Side-chain swaps in an antibody Fv against a DUF3199 family protein

The target, a DUF3199 family protein from Eubacteriales (possibly one domain of it): MADRPWVTPEEVKEYSEIPAVQQRSDARLTVDIARAEQYVITYTHNSFKEGDLPQAVKTAVLILAEAYGHNSAIAAREVKSETFDDYSYTAETSQISIEALDLAALLDDYVKAEPRNGVTLRMRKL

The starting Fv: VH: QVQLQETGGGLVQPGGSMKISCVTSGFLFFVFSMSWVRQSPGKGLEWVAEIAPELRGSTTYYAPSVKGRFTVSRDDSQNMVYLQMNNLRAEDTGIYYCAQFQRHGRYLHYWGQGTTVTVSS VL: DIVLTQTPLTLPVSPGQRATISCRASQSLYENGINYLNWYQQKPGQPPKLLVHAASKLASGVPARFSGSGSGTDFTLTIHPVEPEDFATYYCQQYRNNRWTFGGGTKLEIK

Co-folded model of the target and the binder:
Amino acid sequence: MADRPWVTPEEVKEYSEIPAVQQRSDARLTVDIARAEQYVITYTHNSFKEGDLPQAVKTAVLILAEAYGHNSAIAAREVKSETFDDYSYTAETSQISIEALDLAALLDDYVKAEPRNGVTLRMRKL
Amino acid sequence: QVQLQETGGGLVQPGGSMKISCVTSGFLFFVFSMSWVRQSPGKGLEWVAEIAPELRGSTTYYAPSVKGRFTVSRDDSQNMVYLQMNNLRAEDTGIYYCAQFQRHGRYLHYWGQGTTVTVSS
Amino acid sequence: DIVLTQTPLTLPVSPGQRATISCRASQSLYENGINYLNWYQQKPGQPPKLLVHAASKLASGVPARFSGSGSGTDFTLTIHPVEPEDFATYYCQQYRNNRWTFGGGTKLEIK
């Protein structure tokens, strides 16, 4: 079954050790998941509409959704907060680099060949 | 849809052993801790054991009444959780449920239908 | 361990009336802005079903006639109006330090 969403907000919360992600609303996590799914689709050239969705792909979506949710929560807190008051809070305010996530190990086996019709379709922001 | 199904219950004599199983589907089993909870007439619900997912080290926890006698385990590739019960006593009689532990919220979200364990001479 | 004491043990009520069930914890269940007290419904022959988590948040699909309230050590589950399908046993539950505790249950009975 390859219908989106590929994972649930509850599954992202249970995967995550990051308190800001664990406390993030289901509505916001739904957006983070959609963003993660689009990243995977772009990376692999594969929308996974046929057949079973590989567990490695779901795992990549969990990792990405966590990172997107964390980064968004930090950006929102910086807009609203004027003070930071402990050492562990400072560790939680660092952005997660998407490039530093090791997604190739999860996704490379599922990368399809690019279309060869000579036209590149550009996706507008969703 | 989420499904949990326990199997393996039955009648066993005091001092005997039994292994019960729970198969799951419809959620990403490998991210969740799982719990065993039992229920006997007149005693209500009693937590038995918990096991963390492999990504959290498969750490196990037991109620004092079963520690040393029961062993919880899991097979994340098969979406299965197991409970090995040794040196069974009459007070272990009850319906045994497996349940999905939502750790961040500290609750049991989805429960199986249960399997009955009867410890009797 | 944290002890959860439910009152009453049995609660006779007529359909259409209000039912109020109490759960008292031997220690505060408030941590980091959240009261970690949950409520379950169990009908005969069925597993428990989550109704309320974090003291007051309804689980998906639970009718609005159910509500949870309270903080710290004292918590209440309220059903108003009581419907015929609500006659069941209700349990409160907490989890702390890798230990689960359930209340003794409150059986809601038709009056």

The site was largely helical and rich in glutamate, running from E10 to E17 and taking in Q22 and a second patch from Q55 to L62. The three heavy-chain CDRs made the starting contacts. H: and L: mark the antibody's heavy and light chains, target residues have no prefix, and numbering is sequential along each chain. All the complexes were computer models, so every binding outcome is a prediction rather than a measurement. Each mutant was built from, and compared with, the best design so far, called the template.

H:L55H, in CDR-H2, was predicted to bind more tightly and became the template. The leucine had only grazed Y15, whereas the histidine packed against it, plausibly because a flat ring suits a tyrosine neighbour. The gain came even though E10 lost its contact with H:F32 and its hydrogen bond to H:H109.

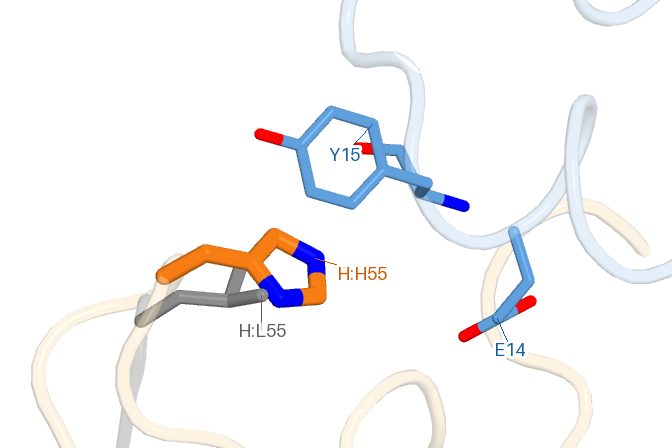
H:L55H beside E14 and Y15, with the old side chain gray, the new one orange and target residues blue. The close-ups each come from a single predicted structure, whose polar contacts are dashed; the discussion ignores those that don't recur across predictions.

With H:L28F+V31N, both in CDR-H1, predicted affinity was far lower. H:L28 had rested against V7, E11 and K58, with its backbone hydrogen-bonded to E11, and H:V31 had sat against E11, E14 and Y15. The mutant could not be placed reliably on the target. Crowding by the phenylalanine or loss of the valine's nonpolar surface could have been responsible.

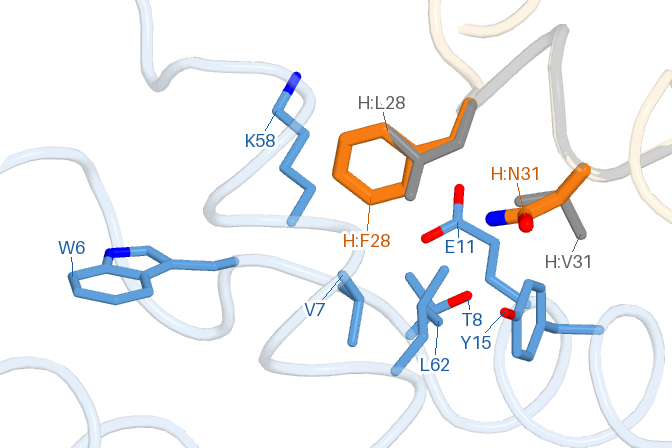
H:L28F+V31N laid onto the template's pose, near V7, E11, Y15, K58 and L62.

The modelled interface deteriorated with H:F30H. This CDR-H1 phenylalanine had covered Q55 and L62, but the smaller, more polar histidine kept only Q55, suggesting that L62 favors a hydrophobic partner. The H:L28 contact with V7 and the H:R56 salt bridge to E17 also disappeared.

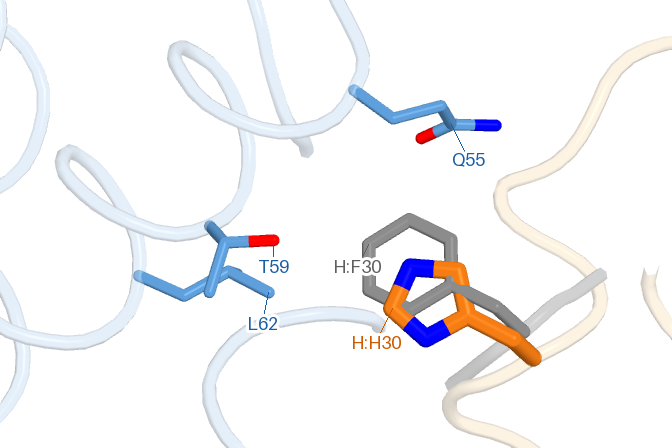
H:F30H with Q55, T59 and L62.

H:L28G+R56M was predicted to bind more weakly. Glycine preserved the backbone hydrogen bond to E11 but had no side chain to meet V7, E11 or K58. In CDR-H2, the arginine had paired with E17 and hydrogen-bonded to the backbone of E14 and S16, while the neutral methionine merely brushed E17. Either loss could have mattered.

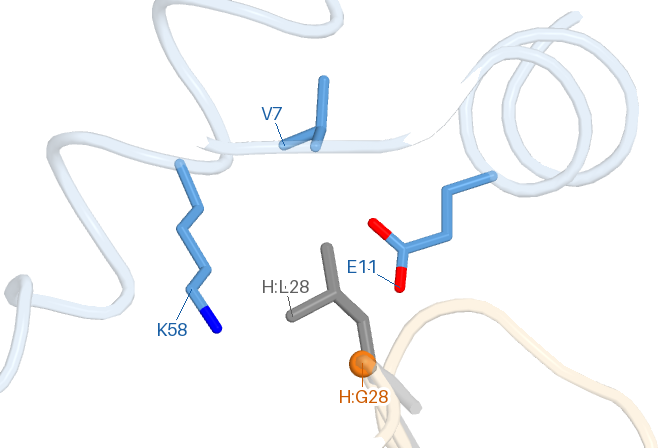
The H:L28G swap with V7, E11 and K58.

H:Q102V, in CDR-H3, made predicted affinity much lower, and no dependable binding pose emerged. The glutamine had been only lightly in touch with E10 and E14 in this template, so the contacts do not explain a drop that large.

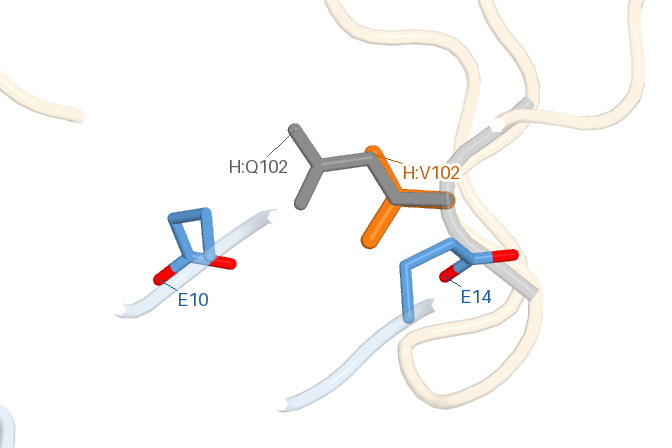
H:Q102V laid onto the template's pose, beside E10 and E14.

For H:F30Y+R103K, the modelled interface deteriorated. The tyrosine kept Q55 and added a hydrogen bond to T59, but lost L62. In CDR-H3, the lysine retained the arginine's backbone hydrogen bond to E14. The visible change was thus a trade of hydrophobic packing for a polar bond at H:30, though a cost from the lysine cannot be excluded.

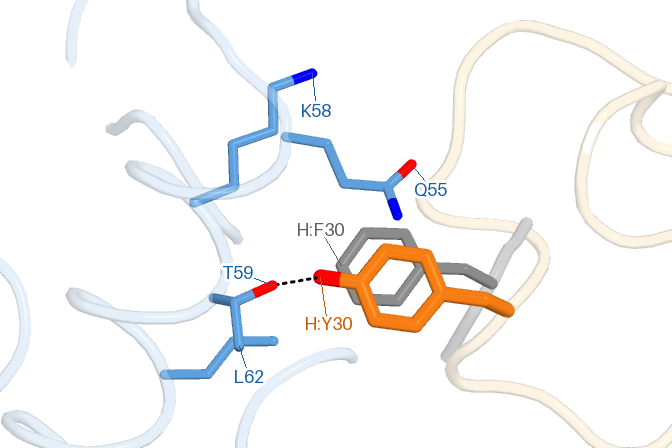
The H:F30Y swap with Q55, K58, T59 and L62.

H:F30Y+H104F was predicted to bind far more weakly, and its position on the target was uncertain. The CDR-H3 histidine had lain against K13 and Q22 and hydrogen-bonded to E14 through both backbone and side chain. Phenylalanine cannot make that side-chain bond, but its effect could not be separated from that of replacing H:F30 beside Q55 and L62.

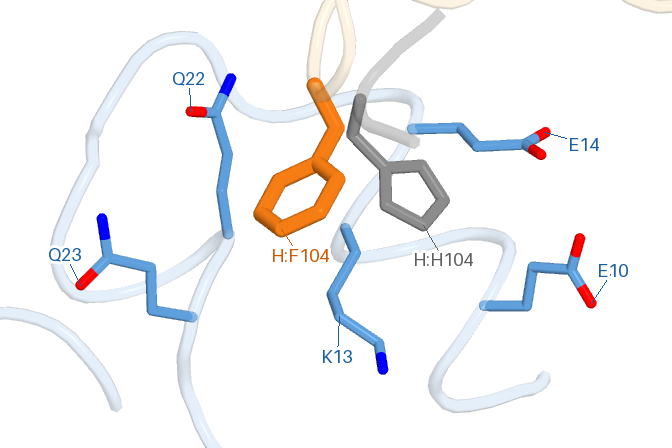
The H:H104F swap among E10, K13, E14, Q22 and Q23.

Predicted affinity was also much lower for H:F30N+V31Y, which yielded no trustworthy pose. Asparagine removed the ring that had covered Q55 and L62, while tyrosine put a large ring where a compact valine had fitted against E11, E14 and Y15. Lost packing and crowding were both plausible causes.

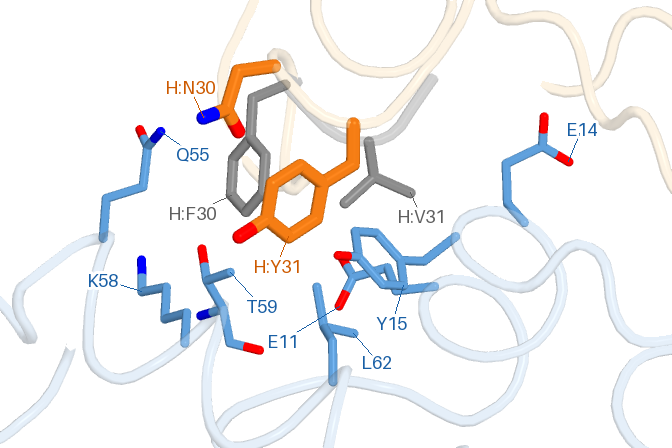
H:F30N+V31Y laid onto the template's pose, near E11, E14, Y15, Q55 and L62.

With H:F101L, the modelled interface deteriorated sharply, leaving the pose in doubt. The phenylalanine had made only marginal contact with E14. It may instead have supported the shape of CDR-H3, which the target contacts would not reveal.

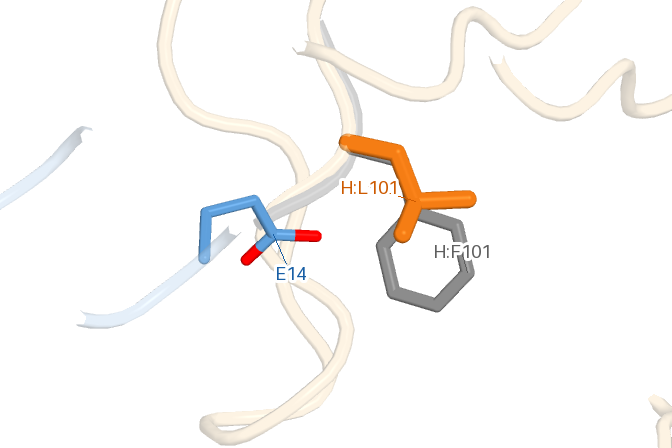
H:F101L laid onto the template's pose, beside E14.

H:L28S+H104Y had higher predicted affinity and became the template. Serine gave up V7 but kept the backbone bond and packing at E11, and added hydrogen bonds to E11 and K58. A small hydroxyl group suits such charged neighbours, and it offered partners that glycine could not. The tyrosine packed against K13, E14 and Q22, although the histidine's hydrogen bonds to E14 were absent. H:F30 also reached K58, and H:H109 regained its bond to E10. Neither swap was tried alone, so the credit belongs to the pair.

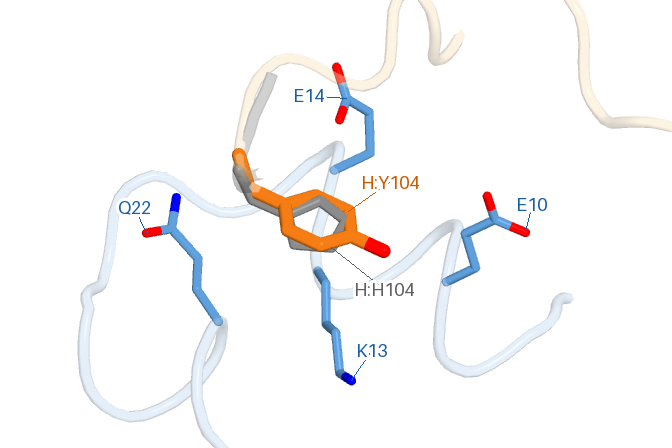
The H:H104Y swap with E10, K13, E14 and Q22.

H:Q102V+G105K was predicted to bind more tightly, and both CDR-H3 swaps were carried forward. The contacts do not explain why. The glutamine had by now been packing against E10 and hydrogen-bonding to it, whereas valine only skimmed E10 and E14, and the H:H109 bond to E10 vanished again. Neither glycine nor lysine at H:105 contacted the target consistently. The lysine might have helped through long-range attraction to the acidic site, or by restricting the loop. Since H:Q102V alone had fared much worse in an earlier template, its effect appeared to depend on the surrounding sequence.

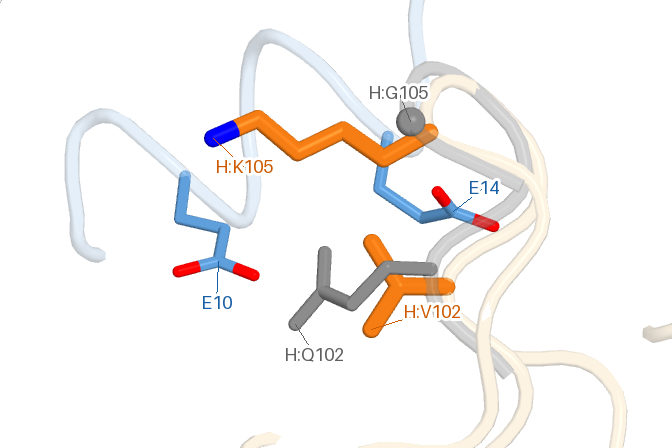
H:Q102V+G105K with E10 and E14.

Predicted affinity was far lower with H:F27Y+R56L. In CDR-H1, the phenylalanine's faint contact with E11 was not maintained by tyrosine. Leucine at H:56 packed against E17 but could supply neither the salt bridge nor the hydrogen bond to the E14 backbone. A new bond from H:H55 to the Y15 backbone did not compensate. As with methionine, removing the arginine's charge was a likely cost, though again a second swap was present.

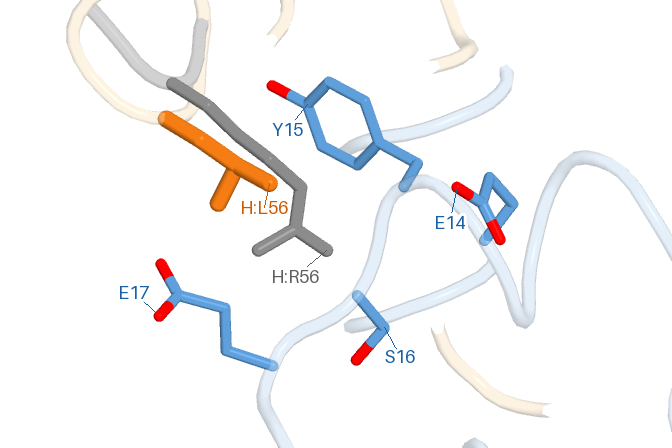
The H:R56L swap with E14, Y15, S16 and E17.

H:Y104F was predicted to bind more weakly. Both rings packed against K13 and E14, and both residues made a backbone hydrogen bond to E14, which the tyrosine had acquired in this template. Phenylalanine, however, lost Q22 and touched E10 instead. The hydroxyl showed no hydrogen bond to the target, but it may have helped the ring reach Q22 and suit these polar surroundings.

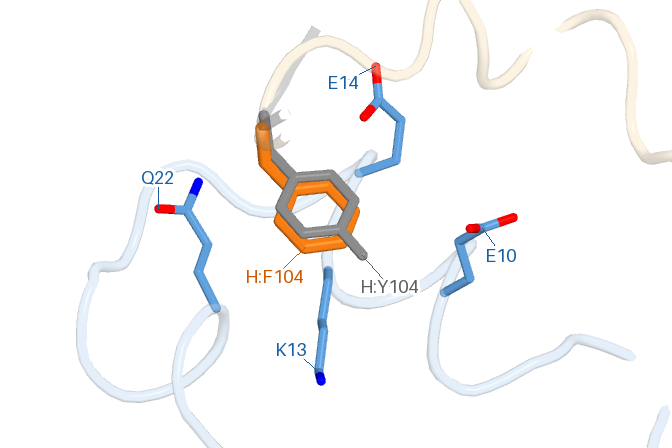
H:Y104F with E10, K13, E14 and Q22.

H:V102L left predicted affinity about the same, and the template kept its valine. The longer leucine packed against E10, where valine had just grazed E10 and E14. Extra nonpolar contact with this glutamate apparently counted for little.

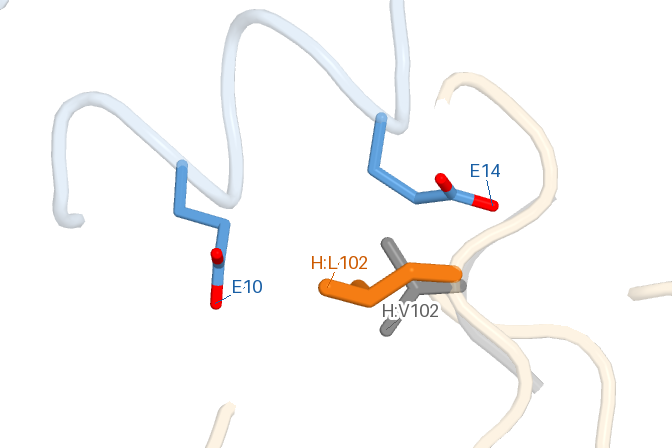
H:V102L beside E10 and E14.

The best design overall was H:L28S+L55H+Q102V+H104Y+G105K, with the light chain unchanged. Its predicted affinity was far higher than that of the starting Fv, and its interface was modelled with confidence.

Its sequence: VH: QVQLQETGGGLVQPGGSMKISCVTSGFSFFVFSMSWVRQSPGKGLEWVAEIAPEHRGSTTYYAPSVKGRFTVSRDDSQNMVYLQMNNLRAEDTGIYYCAQFVRYKRYLHYWGQGTTVTVSS VL: DIVLTQTPLTLPVSPGQRATISCRASQSLYENGINYLNWYQQKPGQPPKLLVHAASKLASGVPARFSGSGSGTDFTLTIHPVEPEDFATYYCQQYRNNRWTFGGGTKLEIK

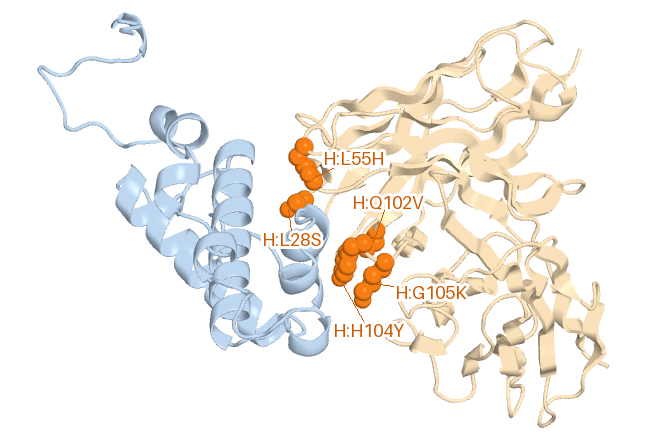
The whole final complex, with the target pale blue, the binder pale orange and side chains that differ from the start as orange spheres.

For this target, the predictions favored an interface carried by all three heavy-chain CDRs. In CDR-H1, that meant a small hydrogen-bonding serine at H:28 for E11 and K58, a hydrophobic phenylalanine at H:30 over Q55, K58 and L62, and a compact H:V31 against E11, E14 and Y15, with H:F32 alongside on E11 and E14. In CDR-H2, they favored a histidine ring at H:55 against Y15 and a positively charged arginine at H:56 for E17 and the nearby backbone. In CDR-H3, the backbones of H:R103 and H:Y104 held E14, while the tyrosine ring spanned K13, E14 and Q22. Valine or leucine served at H:102 in the final setting, with lysine at H:105.

The predictions argued against more polar residues at H:30, phenylalanine at H:104, and shrinking H:F101 to leucine despite its minimal target contact. With less certainty, because the swaps came in pairs, they also disfavored neutral side chains at H:56, glycine or a bulky ring at H:28, and asparagine or tyrosine at H:31.